# A nanobody against a helical face of DsrE

A methionine lay beside a patch of leucine and glycine residues and a run of acidic side chains on the bacterial sulfur reduction protein DsrE. This mostly helical surface was the target for a nanobody.

Target sequence: MKLAVILTKPPYGDVQAAEALRHSLGAVGDEIDLTMVLVDGGVLLSRKGQSQGETGYTNLGETLKDVVDMGGEVFADKTSLKECGLDVDDLIEGVQVVNGYDISERVRDADKTMIF

Starting nanobody: EVQLVESGGGLVQPGRSLTLSCAASGFTVDEYFMGWYRQAPGKQRELVAAILRPLKYYADSVKGRFTISRDNAKNSIYLQMNSLRPEDTALYYCAAMEKKPRHFYWGQGTQVTVSS

Structure prediction before any mutation:
Amino acid sequence: MKLAVILTKPPYGDVQAAEALRHSLGAVGDEIDLTMVLVDGGVLLSRKGQSQGETGYTNLGETLKDVVDMGGEVFADKTSLKECGLDVDDLIEGVQVVNGYDISERVRDADKTMIF
Amino acid sequence: EVQLVESGGGLVQPGRSLTLSCAASGFTVDEYFMGWYRQAPGKQRELVAAILRPLKYYADSVKGRFTISRDNAKNSIYLQMNSLRPEDTALYYCAAMEKKPRHFYWGQGTQVTVSS
């Protein structure tokens, strides 16, 4: 089974990023082929190092890296990254930068898609 | 050496509760994806609940009835199973996922039987 999880909202003060990660966690834990796609404000989830100054509470970026390390594929939309002022060097290791054609192709291949 | 030892299984009547425990050694449970899986006779193993950092995942079939928890001092995870149904009858496994590369460690399992 292939699951696509699309995140459109930033990770700040909103349950959307946490919910996207929760479903992604379930997918990688159940050996489902996971594709996460970060678009619009969602690309901010892939920004490395930014939660260190916040707290030791919740670091959703660390969880995103765990998803990558557990075999999930994570893609960030190139246009959205530019609009958010992010460069490839700003991203968590393992996050892949893709264009709209790549996103459409991967989402089309999924058996189920969830949007947050 | 990584070891996972489950306990708490048994025979219970429908509607009753059980608490499963999984004691871990060889790693710290707070840094790993930890999950409870179950396998009924003739069925595929399925992920029931998982915990990674602050995030918890539950399969739809158990959401609202089961609770996963972690006790870092005892290096253990638990599964509180409430409102048990005959369909929850299965061998329950504790598992941990090591990252890079992805590798699962499994306990031997503890049987839960829900029957009149």

All structures and effects on binding here were computed, so they are plausible estimates rather than measurements. Residues are numbered sequentially along each chain, not by an antibody scheme. Every substitution was in the binder, and each mutant was built on and compared with the template, the best design so far.

At the start, F33 in the binder's CDR1 loop covered target L25, G29 and that methionine, M70. In CDR2, R53 formed salt bridges with target E62 and D66, while K99 and K100 in CDR3 paired with target D66 and D69, respectively.

## CDR2 and CDR3 at the edges of the site

P54L binding outlook: likely positive. Proline and leucine at this CDR2 position both rested against target loop residue T58, so the contacts did not explain the gain. Removing the proline ring may have relaxed the backbone. This mutant became the template.

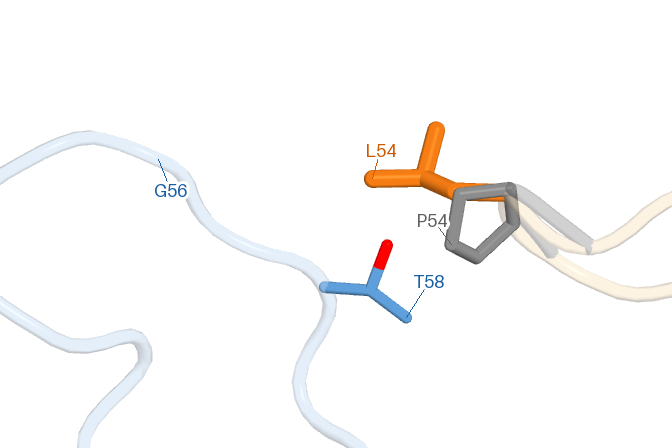
P54L beside target G56 and T58, with the old side chain gray, the new one orange and target residues blue. In every panel, a dashed line is a polar contact in that particular model; the text counts only contacts that most of the models share.

With L54E, predicted affinity held steady. Glutamate met target T58 as leucine had, and binder F104 picked up a contact with target E31. Position 54 apparently did not need a hydrophobic side chain. The template kept L54.

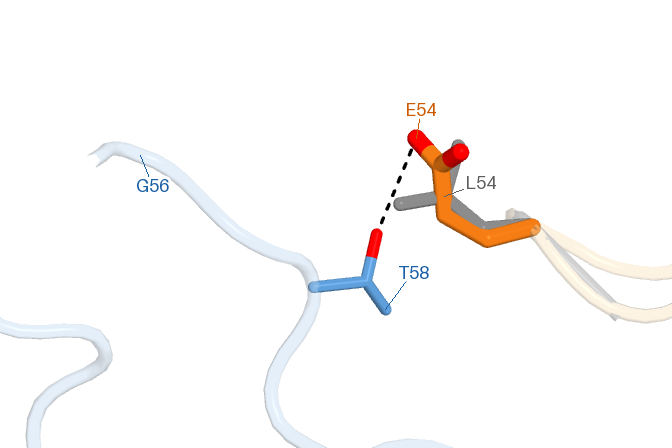
L54E beside target G56 and T58.

Tried K56T with R102K; binding rose, per model. In CDR2, threonine only grazed target R22, like the lysine before it. In CDR3, K102 kept arginine's hydrogen bonds to the backbone of target V28 and M70, and still lay against M70. Removing a positive charge near R22 may have helped, but the pairing left the credit unassigned. Both substitutions entered the template.

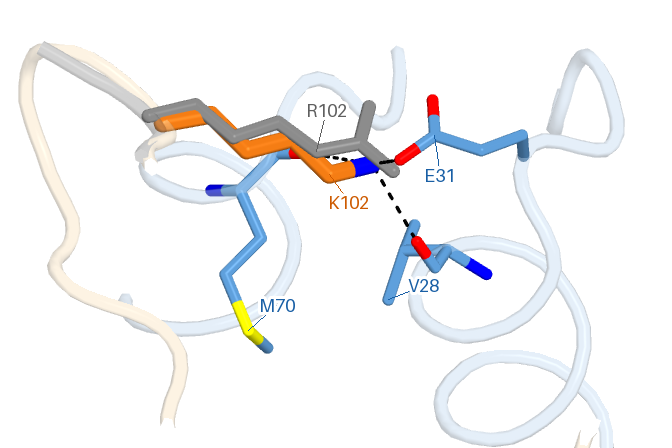
R102K with target V28, E31 and M70.

## CDR1 and CDR2 across the helices

L52I with R53Q binding outlook: likely strongly negative. Isoleucine preserved the contacts of position 52 with target L25 and D66. Glutamine, however, lost arginine's salt bridges to target E62 and D66 and only brushed T63 and D66. Lost charge pairing seemed the likelier cause, though it was not isolated. The template was unchanged.

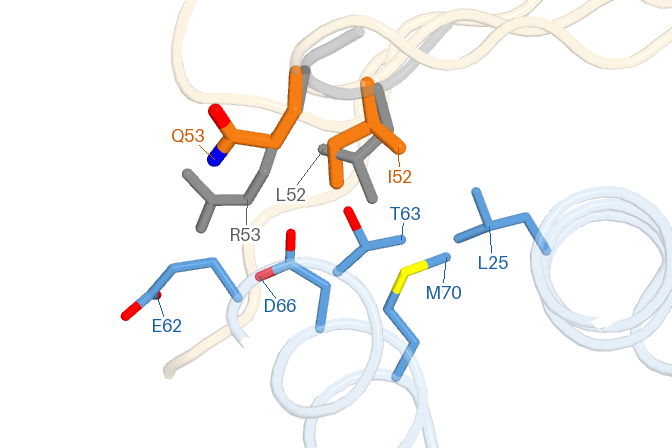
L52I and R53Q with target L25, E62, T63, D66 and M70.

The binder was modified through T56D and Y57I, and its predicted affinity fell. Position 56 stayed at the fringe of target R22. Binder Y57 had lain over target G26, whereas isoleucine met R22 and L25 instead. Binder L47 also lost target G29, and binder L55 lost target L21. Glycine leaves an open spot on a helix, which a flat ring may cover better than a branched chain. Neither substitution was kept.

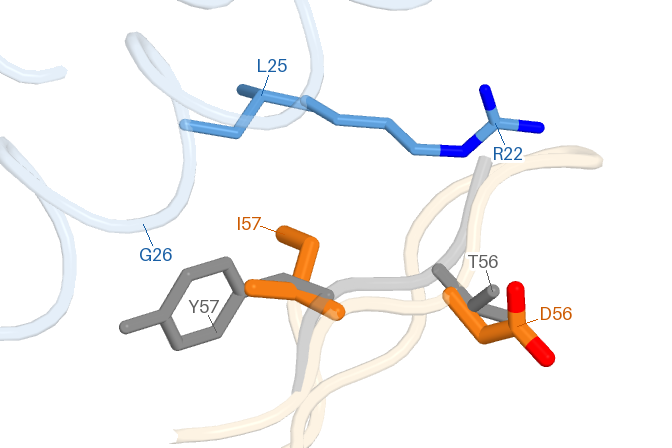
T56D and Y57I with target R22, L25 and G26.

Tried L55Y; modelled binding dropped sharply. This CDR2 leucine had nestled among target L21, R22, L25 and L60. Tyrosine reached all of these plus A18 and T63, while binder K99 lost its packing against target D66. The larger, more polar side chain may have crowded a largely hydrophobic recess, despite touching more of it. L55 stayed.

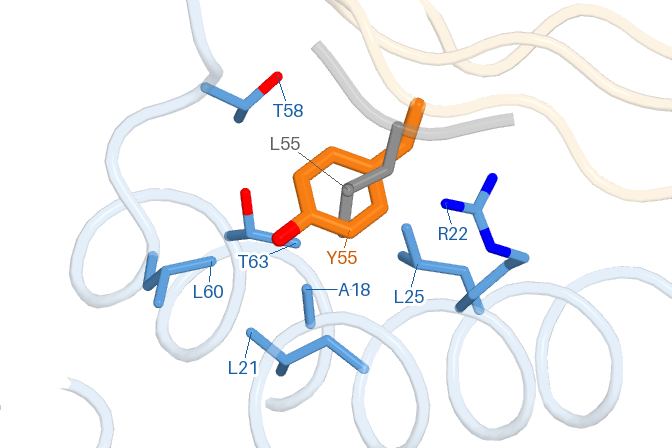
L55Y with target A18, L21, R22, L25, T58, L60 and T63.

F33M with L52N binding outlook: likely very unfavorable. Binder F33 and L52 had shared target L25, but the mutant could not be placed reliably, so its contacts were unknown. Losing a ring and adding a polar amide plausibly disrupted this hydrophobic cluster. The pair was discarded.

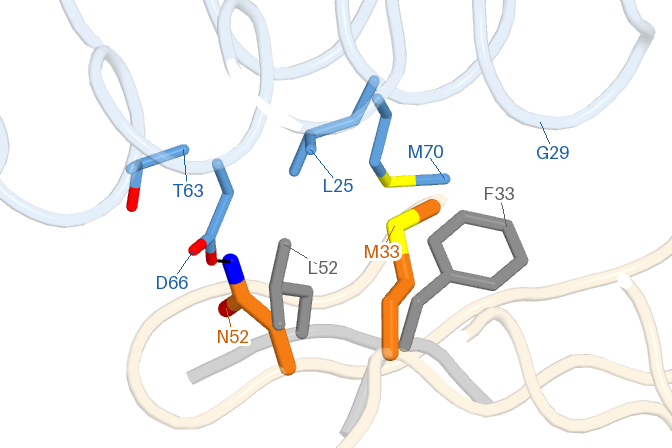
F33M and L52N with target L25, G29, T63, D66 and M70.

## The glycine patch, M70 and the surrounding rim

Y57L and F104L were made together, and predicted affinity declined. Leucine at binder position 57 retained target G26 and added L25, but binder L55 again lost target L21. In CDR3, position 104 only skimmed target G29 with either side chain. That made the lost tyrosine the stronger suspect, and the template kept both aromatic residues.

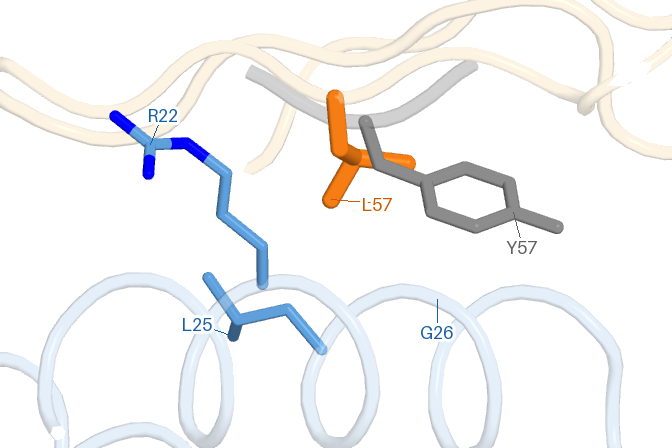
Y57L with target R22, L25 and G26.

Tried K100G with K102R; binding dropped, per model. Glycine replaced the salt bridge to target D69 with a hydrogen bond between backbones, and removed a like charge near target K65. R102 bonded to the backbone of target M70 but no longer V28, and binder K99 lost packing against target D66 and M70. A more flexible CDR3 may have sat less snugly. Neither change was carried forward.

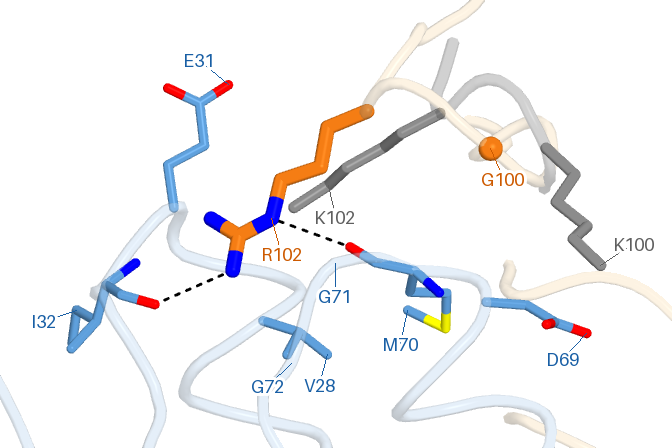
K100G and K102R with target V28, E31, I32, D69, M70, G71 and G72.

F33L with Y57V binding outlook: likely strongly negative. Phenylalanine had spanned target L25, G29 and M70, whereas leucine reached only M70. Valine left target G26 for R22 and L25. Binder F104 gained target G29, but binder L47 lost it and binder L55 lost target L21. Taking both rings off the glycine patch probably spoiled the fit, and the template stood.

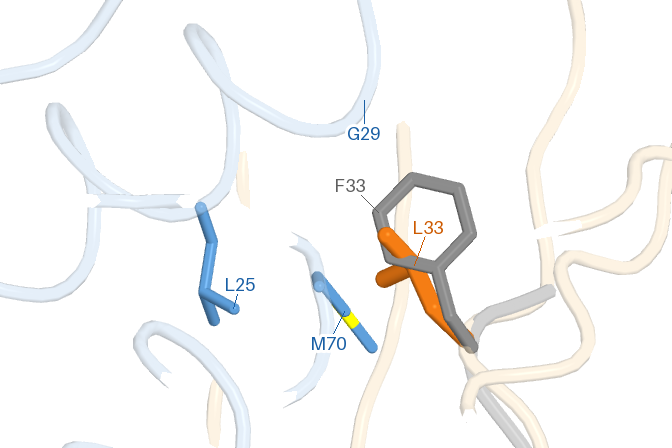
F33L with target L25, G29 and M70.

The binder was altered by L54I, and its expected affinity stayed about level. Isoleucine gave up the contact with target T58 and only brushed N59. Since leucine, glutamate and isoleucine fared alike, the earlier gain here probably came from removing proline. L54 remained.

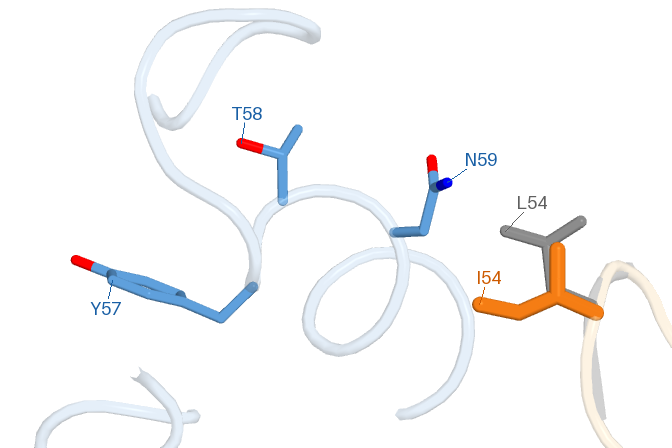
L54I with target Y57, T58 and N59.

Tried M97R with K102R; computed binding fell. R97 stayed against target M70 and took over the hydrogen bonds to the V28 and M70 backbone, leaving R102 merely resting on target M70 and G71. Binder K99 lost target M70, while binder F104 gained target E31. The two CDR3 arginines may have competed for the same backbone oxygens. Both were set aside.

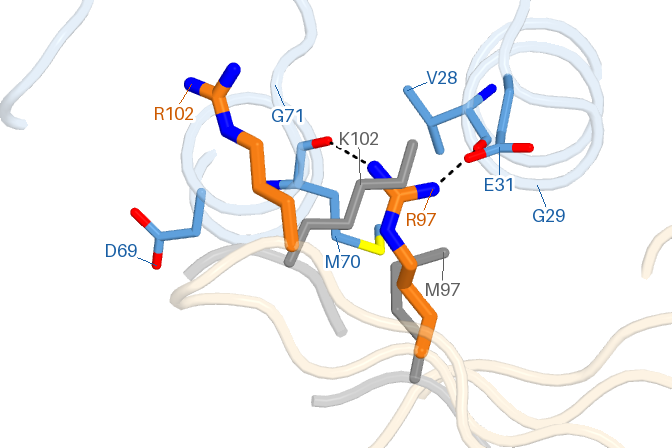
M97R and K102R with target V28, G29, E31, D69, M70 and G71.

F33P with Y57N binding outlook: likely much poorer. Proline retained target M70 but lost L25 and G29. Asparagine stayed on target G26 and added a hydrogen bond to the R22 backbone. Binder A50 and L52 gained target L25 and T63, respectively, and binder K99 lost target M70. The new contacts apparently could not replace the two rings, and proline may also have distorted CDR1. The template was retained.

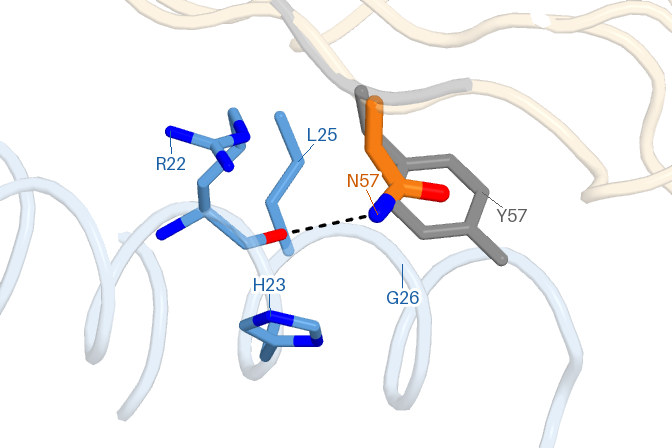
Y57N with target R22, H23, L25 and G26.

## CDR3 near D66 and CDR2 near L21

With M97L and K99H, predicted affinity rose. Leucine kept the contact with target M70. Histidine lay against target D66 and M70, without lysine's salt bridge to D66 or its contact with D69. Binder K100 also lost its salt bridge to target D69, while binder R53 gained target T63. A closer fit around M70 by less flexible side chains may have outweighed the lost charge pairs, though neither substitution was tested alone. Both joined the template.

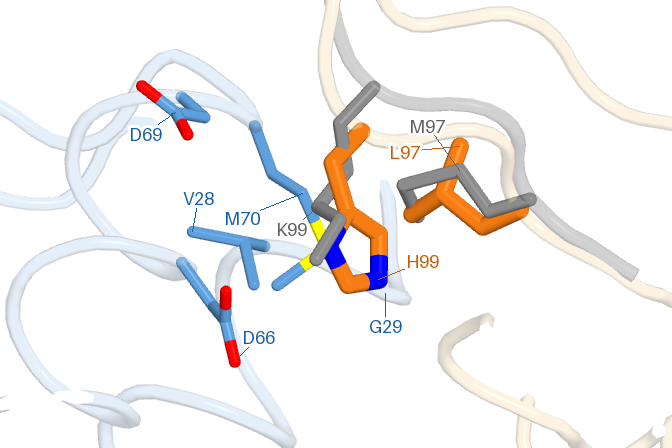
M97L and K99H with target V28, G29, D66, D69 and M70.

Tried K102R alone; binding held steady, per model. Arginine kept the hydrogen bonds to the backbone of target V28 and M70 but lost the packing against M70. This hinted that K56T, K100G and M97R had driven the results of their respective pairs, although the template had since changed. K102 stayed.

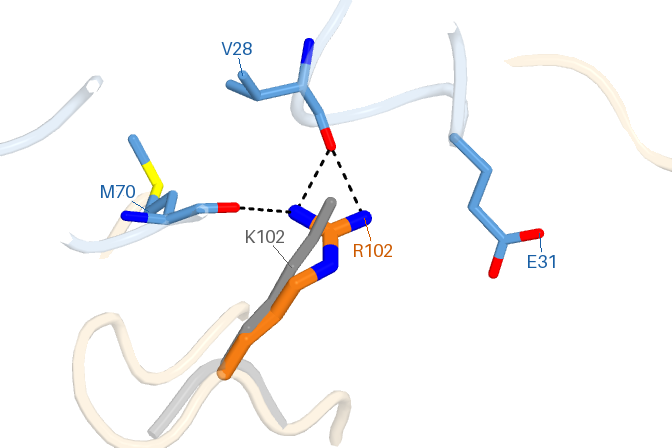
K102R with target V28, E31 and M70.

L55I with Y57Q binding outlook: likely negative. Isoleucine kept target L21, R22 and L25 but exchanged L60 for T63, and glutamine left target G26 for R22. Binder K100 no longer sat near the like charge of target K65. Either the altered branching in the recess or the missing ring could have explained the decline. Neither substitution was adopted.

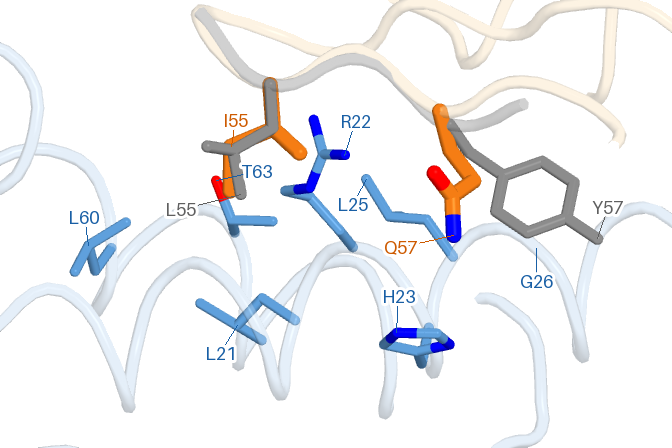
L55I and Y57Q with target L21, R22, H23, L25, G26, L60 and T63.

The binder was modified through H99Q, and its predicted affinity fell. Glutamine still touched target D66 and M70 and even added a hydrogen bond to D66, so the contacts did not account for the loss. Histidine's flat ring may have suited this spot better than a flexible chain. H99 was kept.

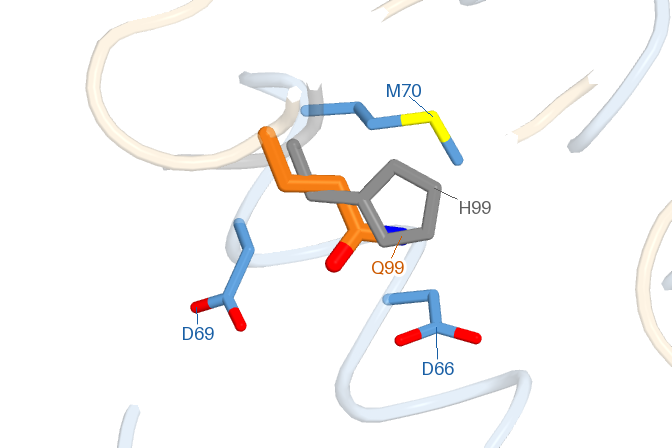
H99Q with target D66, D69 and M70.

## The whole interface

The best design carried P54L, K56T, M97L, K99H and R102K. It was predicted to bind far better than the start, with a confidently modelled interface.

Final nanobody: EVQLVESGGGLVQPGRSLTLSCAASGFTVDEYFMGWYRQAPGKQRELVAAILRLLTYYADSVKGRFTISRDNAKNSIYLQMNSLRPEDTALYYCAALEHKPKHFYWGQGTQVTVSS

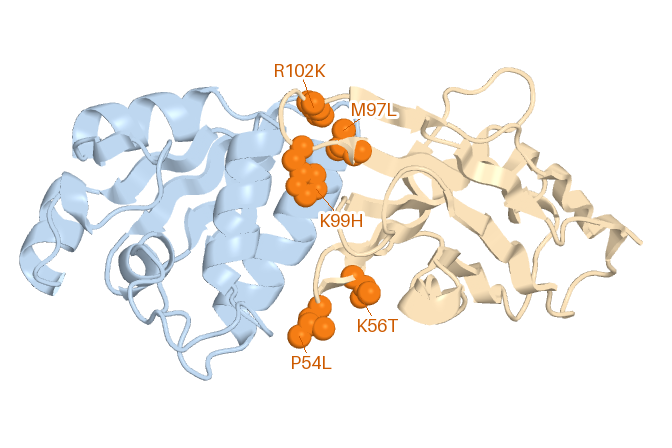
The final complex, with the target pale blue, the binder pale orange and the side chains that differ from the start as orange spheres.

The predictions favored aromatic rings at binder positions 33 and 57, with phenylalanine across target L25, G29 and M70 and tyrosine over target G26. Framework Y37 and L47 also met this glycine patch but were never varied. In CDR2, the preferred residues were L55 in the recess by target L21 and L60, L52 against target L25, and a positive R53 facing target E62 and D66. In CDR3, they were L97 and H99 around target M70, K100 beside target D69, and lysine or arginine at 102 to reach the target backbone. Position 54 accepted each replacement for proline, and the best design had a small, neutral threonine at 56.

The predictions argued against tyrosine at binder position 55, glutamine at 99 and proline at 54. With less certainty, because the substitutions came in pairs, they also argued against removing the rings at 33 and 57, neutralizing R53, or placing arginine at 97 or glycine at 100. On this surface, side-chain shape appeared to matter more than an added contact or hydrogen bond.